Engineer: A phenylalanine stands out on the hydrophobic N-terminal helix of this target, a DUF1471 domain-containing protein from Serratia. How does our 92-residue minibinder meet it and the surrounding surface?

Target: MKATKYLLALLAFTSFSSLAAIEITREEAAKHTEIGPVTISQDGDDTVGIDHARLSKAVDEKGGKYYVIIGREGKTTFETINAIAYK

Starting binder: SEKAILKLLKSEEGFDLLKDAFKIAIKEPESTLYIAVNAILNQAETILGKESGVDLGVTDFNKELDKDISVDEKVTKADNYLERVRDKLASQ

Folding the sequences together gives this model.
């Protein structure tokens, strides 16, 4: 089974990295229990990616394991990132 | 550590493993494999965003995967997306 081989390799990989909450698809989120919204603010520069570290921390503090980003709203200097946390 | 993830993803073998795993996760919708692949990409984006402001496009690609399109189309989009990620990693 190919999937098992890749899963074992990737799990060893992630064991080096983190237990922080991660972004998933809405399809995957439907398999988990919603625990509520989280919101962060970040720099609104178009070249700056979403601050996943800040989002992960906010989700972790609510006891979540996963999140889905539902919106980015903002002006040239500040963005608000809205997400839903799941366990 | 953080540097280990980027070093592995910058290697041909490490990135090919991630790419193969991602395509398998799409073809055989298994939550655990998908979650593992996403965890690695989320970590890489966090590290690169913190150090150099690089956006790997994880959120936008997750939205593509949520669309009502065929599995074959998702695999093709994933292949193209991951090659763009490889290029971004090489250029940092």
């Amino acid at each position: 089974m190919k999937a098992t081989k890749y899963l074992l390799a990737l799990l060893a990989f992630t064991s080096f990295s983190s237990l922080a909450a991660i972004e998933i698809t809405r399809e995957e989120a439907a398999k988990h229990t919603e625990i509520g919204p989280v919101t962060i603010s970040q720099d609104g520069d178009d070249t700056v990616g979403i601050d996943h570290a800040r989002l992960s921390k906010a989700v972790d503090e609510k006891g979540g394991k996963y999140y889905v980003i539902i919106g980015r709203e903002g002006k040239t200097t500040f963005e608000t990132i809205n997400a839903i946390a799941y366990k | 550590s953080e540097k280990a993830i980027l070093k592995l993803l910058k290697s041909e073998e490490g990135f090919d493993l991630l790419k193969d795993a991602f395509k398998i996760a799409i073809k055989e919708p298994e939550s655990t494999l998908y979650i593992a692949v996403n965890a690695i990409l989320n970590q890489a984006e966090t590290i690169l965003g913190k150090e150099s402001g690089v956006d790997l496009g994880v959120t936008d690609f997750n939205k593509e995967l949520d669309k009502d399109i065929s599995v074959d189309e998702k695999v093709t989009k994933a292949d193209n997306y991951l090659e763009r990620v490889r290029d971004k990693l090489a250029s940092q």

Analyst: Both the structures and the outcomes here are computed, not measured. That residue is target F13, and binder I5, L8, L9 and I40 gather around it. The binder's second helix lies against target Y6, A9 and L10. Its third reaches across to target I22, E28 and H52, and its fourth follows target E23 through E27. Each round mutates the working design, meaning the best binder so far, and is compared with it.

Engineer: In what direction, if any, would E45I move binding?

Analyst: Sharply downward, by prediction. E45, on the binder's third helix, rests against target H52 and hydrogen bonds to it. Isoleucine has no polar group to keep that bond, which may explain the loss, though the variant cannot be placed reliably. We keep the starting design.

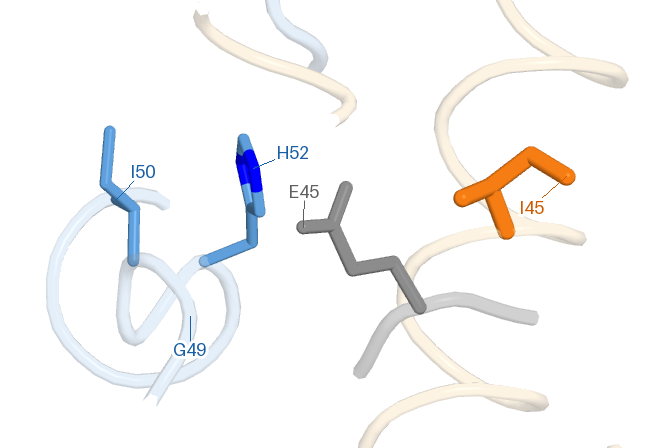
E45I overlaid on the earlier pose near target G49, I50 and H52, with the old side chain gray, the new one orange and target residues blue. Throughout, dashed lines are the polar contacts of just the one model drawn; the text follows the consensus of the predictions, so the two can differ.

Engineer: Would I5V+N42R+Q43I bind better or worse than the working design?

Analyst: Far worse, in the prediction. Binder I5 contacts target F13, while on the third helix N42 lies against target I22 and bonds to the backbone of target E23, and Q43 meets target S17. The new contacts are uncertain. Arginine may be too long for that backbone bond, but any of the three mutations could contribute.

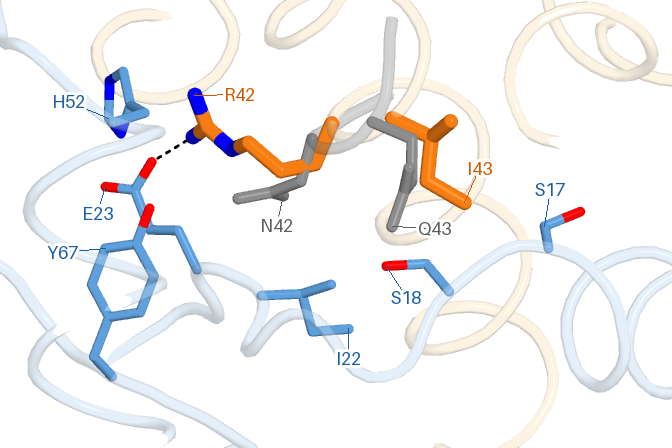
N42R and Q43I with target S17, S18, I22, E23 and H52.

Engineer: Suppose I introduce Q43D+D55Y+K74W. What happens to binding?

Analyst: Predicted binding decreases greatly. Beforehand, binder Q43 sits against target S17, loop residue D55 grazes target V48 and G49, and fifth-helix K74 just reaches target E27. No dependable pose emerges afterward, so the shorter, charged side chain at 43 cannot be judged apart from the two bulky aromatics.

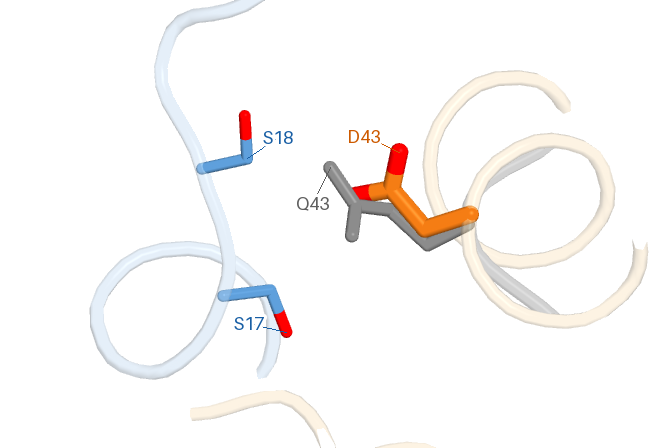
Q43D overlaid on the earlier pose beside target S17 and S18.

Engineer: Which way would A21E+N42Y move binding?

Analyst: Steeply downward, as modelled, with the binder's placement unresolved. A21, on its second helix, nestles against target Y6 and L10, a hydrophobic setting that probably suits glutamate poorly. Tyrosine also replaces the N42 amide by the backbone of target E23. Either could be costly.

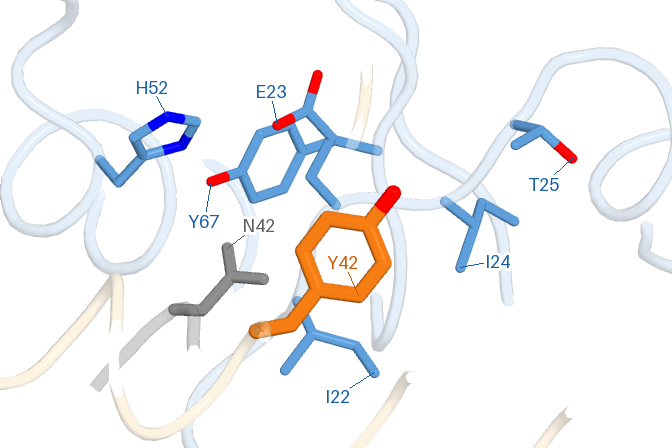
N42Y with target I22 through T25, H52 and Y67.

Engineer: Would N62V bind better or worse?

Analyst: Worse, according to the prediction. N62, on the binder's fourth helix, leans on target T25. Branched, nonpolar valine may fit this polar edge less well, and it is a weak helix former, but its contacts are too uncertain to say.

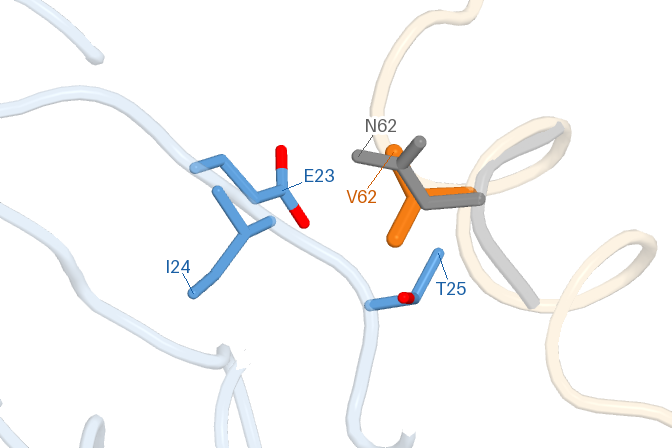
N62V beside target E23, I24 and T25.

Engineer: What happens to binding with A21I?

Analyst: Predicted binding increases, and A21I enters the working design. The contacts don't explain why. Alanine sits against target Y6 and L10, whereas isoleucine only brushes target A9. Binder I24 also loses target A3, and binder I40 loses target L10.

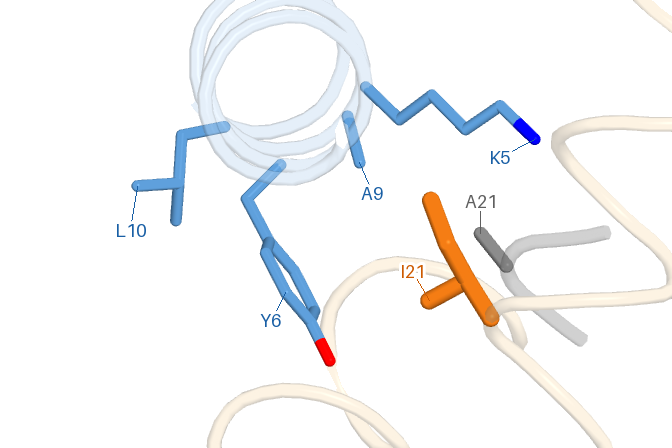
A21I with target K5, Y6, A9 and L10.

Engineer: In what direction would L17Q+I35V+T46N take binding?

Analyst: Far downward, by prediction, and the binder shifts. On its second helix, position 17 moves from target K5 to target L8. On its third, position 35 trades target Y66 for E28, and position 46 goes from packing against target A53 to skimming H52 and A53. Binder T59 gains a hydrogen bond to target H52, but binder S31 loses its bonds to target E28 and K31, as does Y34 to the backbone of target T25. That rearrangement may account for the drop.

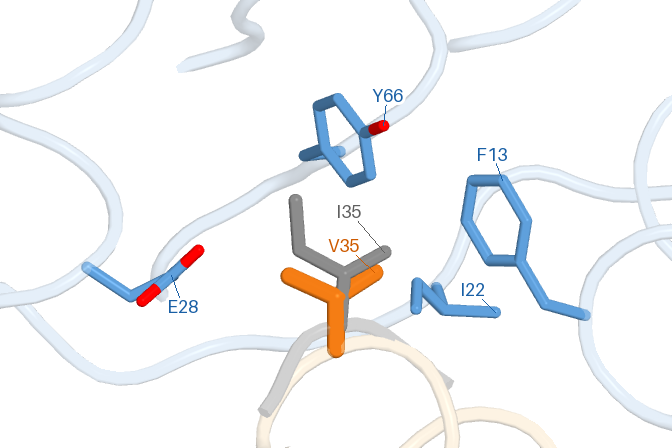
I35V with target F13, I22, E28 and Y66.

Engineer: Is K74L better or worse than the working design?

Analyst: Its computed binding is much worse. In the working design, binder K74 now forms a salt bridge with target E27. Leucine cannot pair with an acid, and the variant has no trustworthy pose, suggesting that the positive charge matters here.

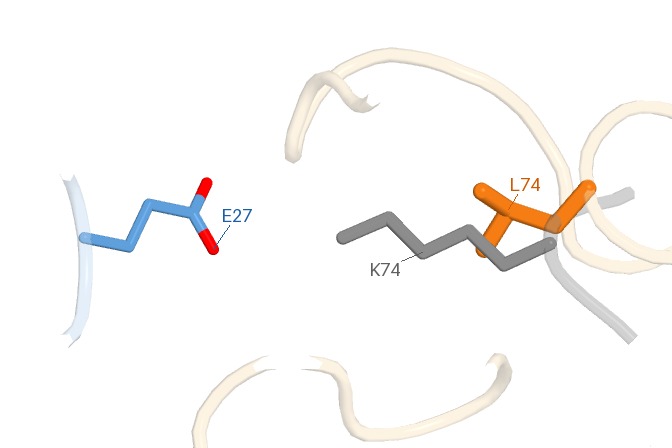
K74L beside target E27.

Engineer: Say I introduce Y34A+T46L. What happens?

Analyst: Expected binding falls heavily. Y34, on the binder's third helix, covers target I24, T25 and E28 and bonds to the T25 backbone, while binder T46 meets target A53. Removing the ring plausibly gives up a broad contact, but the new arrangement is unclear and leucine may share the blame.

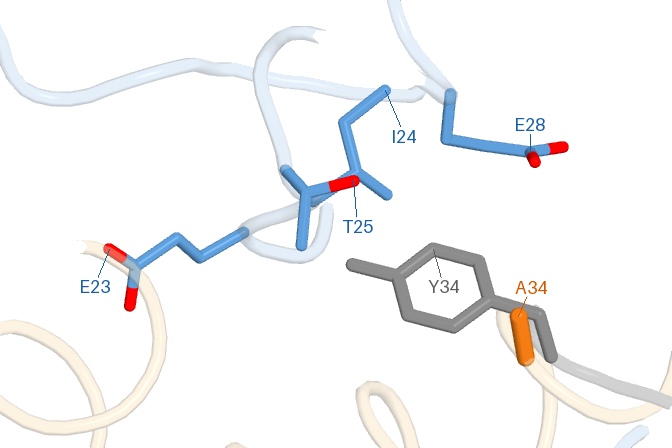
Y34A with target E23, I24, T25 and E28.

Engineer: Which way, if any, would I5F+Y34F move binding?

Analyst: Upward, in the prediction, and both are carried forward. Binder I5 has no steady contact at this stage, whereas F5 reaches from the first helix to target F13 and F16, aromatic against aromatic. F34 keeps target T25 and E28 but gives up target I24 and the backbone bond. Binder L8, L9 and N38 also pick up target A12, F13 and I24, respectively. The aromatic cluster is a plausible cause, though neither mutation is tested alone.

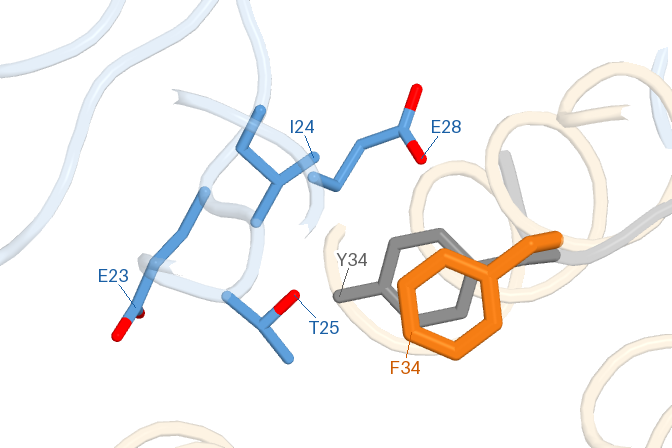
Y34F with target E23, I24, T25 and E28.

Engineer: Would F5L+T59G bind better or worse?

Analyst: Far worse, as modelled, with no settled placement. Leucine removes the ring facing target F13 and F16. T59, on the binder's fourth helix, hydrogen bonds to target E23 and contacts target I69. Glycine offers no side chain for either job and may loosen the helix.

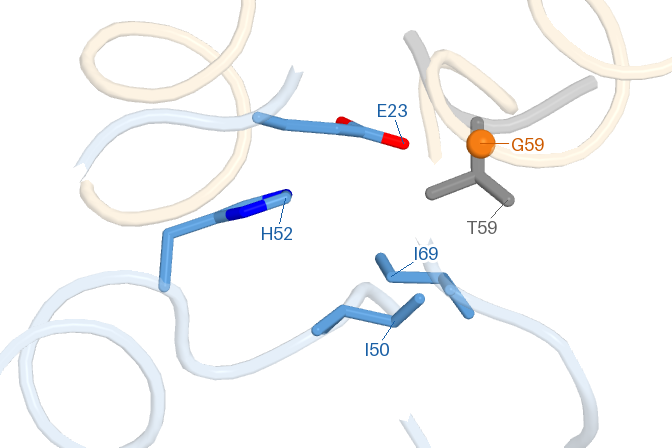
T59G with target E23, I50, H52 and I69.

Engineer: And what happens with F5L+T59S?

Analyst: Predicted binding again drops steeply. S59 keeps the bond to target E23 and the contact with I69, but stops packing against E23. L5 retains target F16 and loses F13. As the pose shifts, binder I35, N38 and I40 gain contacts, while binder A4 and L8 come away from the target's helix. F5L is common to both rounds and so is suspect, but threonine's methyl group could matter too.

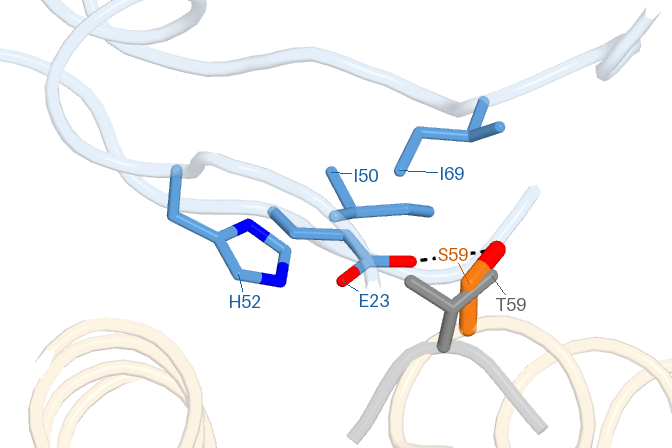
T59S with target E23, I50, H52 and I69.

Engineer: In what direction would L8S+N42R move binding?

Analyst: Strongly downward, by prediction, leaving the new contacts undetermined. Binder L8 covers target A12 and F13, a greasy patch that small, polar serine probably serves poorly. Binder N42 bonds to the backbone of target E23. Every replacement of it so far fares badly, though always alongside other mutations.

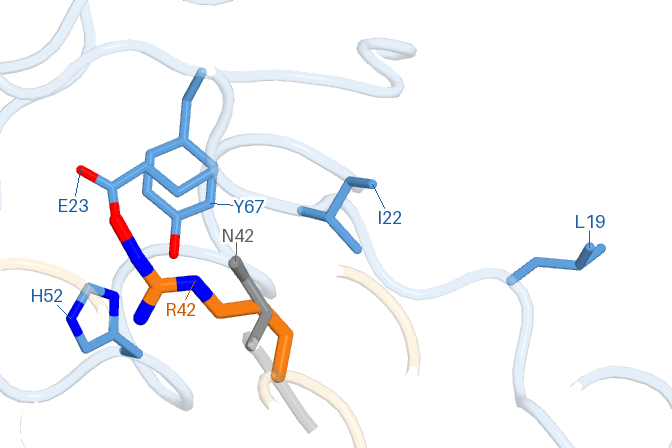
N42R with target L19, I22, E23, H52 and Y67.

Engineer: Would S1A+T46L do better or worse than the working design?

Analyst: Much worse in predicted binding. The binder's first residue grazes target F16 either way. T46 lightly touches target L19, H52 and A53, while L46 packs against the latter two, and binder T59 gains a bond to target H52. These added contacts leave the loss unexplained.

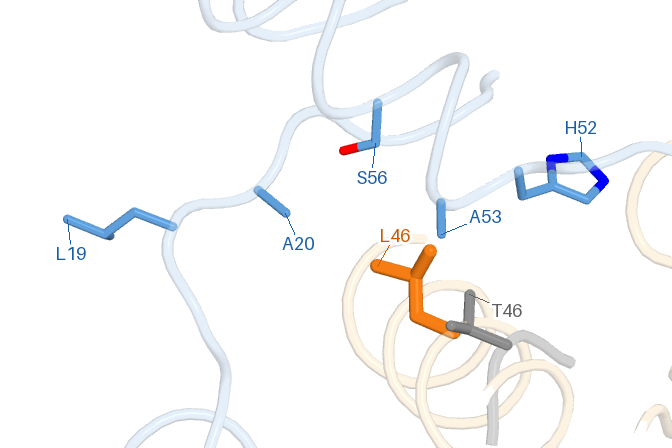
T46L with target L19, A20, H52, A53 and S56.

Engineer: Suppose I introduce I21A+T46D+D60E. What happens to binding?

Analyst: It is predicted to increase, and all three join the working design. D46 settles against target H52 and A53 and hydrogen bonds to their backbone. A carboxylate suits the free backbone NH groups at the start of a helix, which may outweigh repulsion from nearby target D51. Binder position 21, now alanine again, contacts target Y6 and L10 before and after, and position 60 on the fourth helix has no steady contact in either form. Packing is also gained and lost elsewhere, so the credit stays with the set.

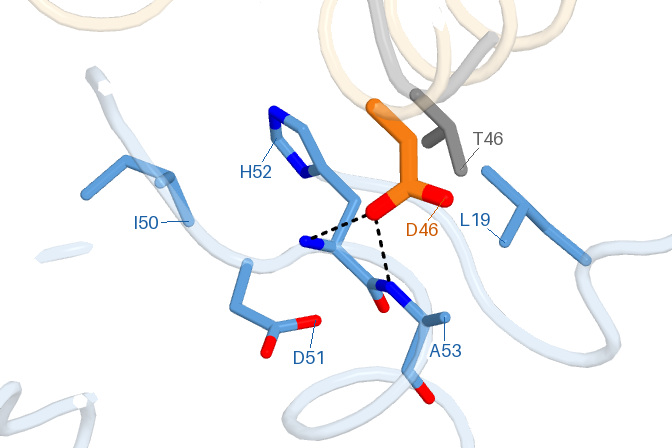
T46D with target L19, I50, D51, H52 and A53.

Engineer: Which way, if any, would L9I move binding?

Analyst: Neither way; predicted binding stays about the same, and we keep L9. Both side chains reach from the binder's first helix to target F13, so this spot seems to accept either hydrophobic shape.

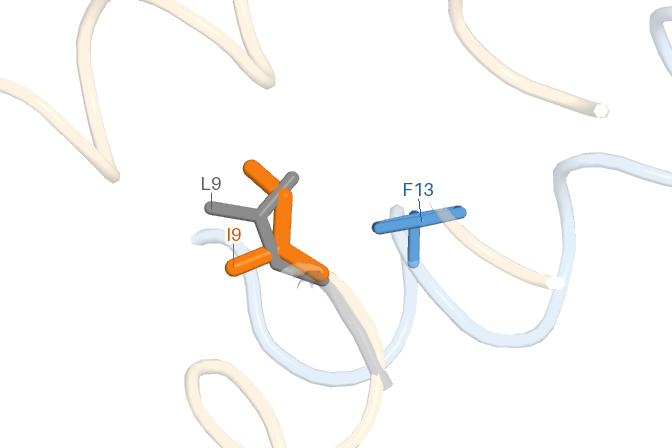
L9I beside target F13.

Engineer: Would I24Y+L65T+D66E bind better or worse?

Analyst: Far worse, as computed. I24, on the binder's second helix, contacts target K2 and Y6. On its fourth, L65 rests on target T25, and D66 bonds to the backbone of target R26 and E27, despite E27's like charge. Longer glutamate might overshoot those bonds, but with three mutations and no reliable pose, that is conjecture.

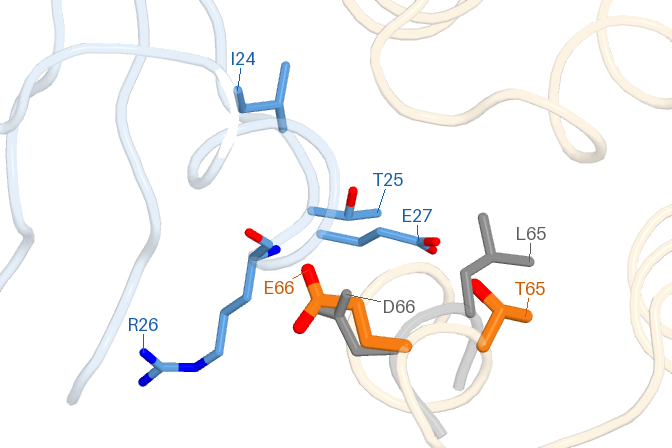
D66E and L65T overlaid on the earlier pose near target I24 through E27.

Engineer: What happens if I introduce L8A+G49A?

Analyst: Modelled binding decreases. A8 keeps target F13 but loses A12. G49, on the binder's third helix, makes a backbone-to-backbone hydrogen bond with target V48, while A49 only packs there. Binder I24 and N38 gain contacts, but I35, N42 and K50 lose target I22, H52 and T47, respectively. Either the thinner hydrophobic cover or the missing bond could be responsible.

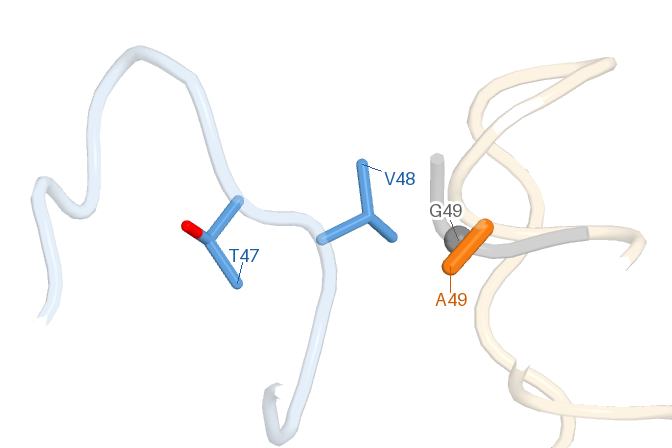
G49A beside target T47 and V48.

Engineer: In what direction would F34I move binding?

Analyst: Sharply downward, in the prediction. Binder F34 spans target T25 and E28, while isoleucine reaches only E28. The backbone of binder P29 gains a bond to target K31, but S31 loses its bonds to target E28 and K31, and binder T32 leaves target L7. The flat ring probably helps seat this end of the third helix.

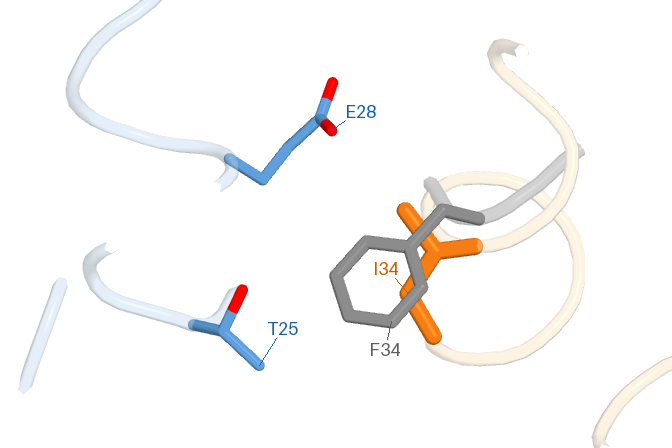
F34I beside target T25 and E28.

Engineer: Which design comes out best overall?

Analyst: The one carrying I5F+Y34F+T46D+D60E. It is predicted to bind far better than the start, and its interface is modelled with confidence.

Final binder: SEKAFLKLLKSEEGFDLLKDAFKIAIKEPESTLFIAVNAILNQAEDILGKESGVDLGVTEFNKELDKDISVDEKVTKADNYLERVRDKLASQ

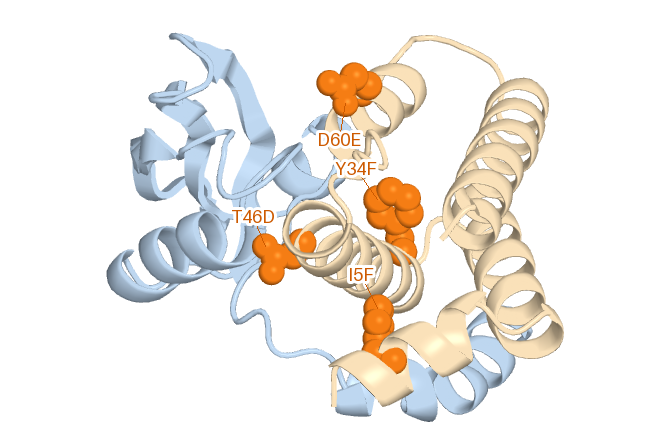
The final complex, with the target pale blue, the binder pale orange and the side chains that differ from the start as orange spheres.

Engineer: So what does this target want from a binder?

Analyst: The predictions favor hydrophobic cover along its N-terminal helix, with binder F5 and L8 around target F13 and either leucine or isoleucine at binder position 9. Over target T25 and E28, they favor an aromatic ring at binder position 34, where the hydroxyl appears dispensable.

Elsewhere they favor well-placed polar groups. Single mutations support binder E45 for target H52, N62 for target T25 and K74 for target E27. Combined mutations point, less firmly, to binder T59 by target E23, glycine at 49, and short side chains that bond to the target's backbone, namely N42, D46 and D66.

They disfavor swapping those polar groups for hydrophobic ones, putting leucine at binder position 46, shrinking the side chains around target F13, or removing the ring at binder position 34. Added packing alone does not guarantee better predicted binding.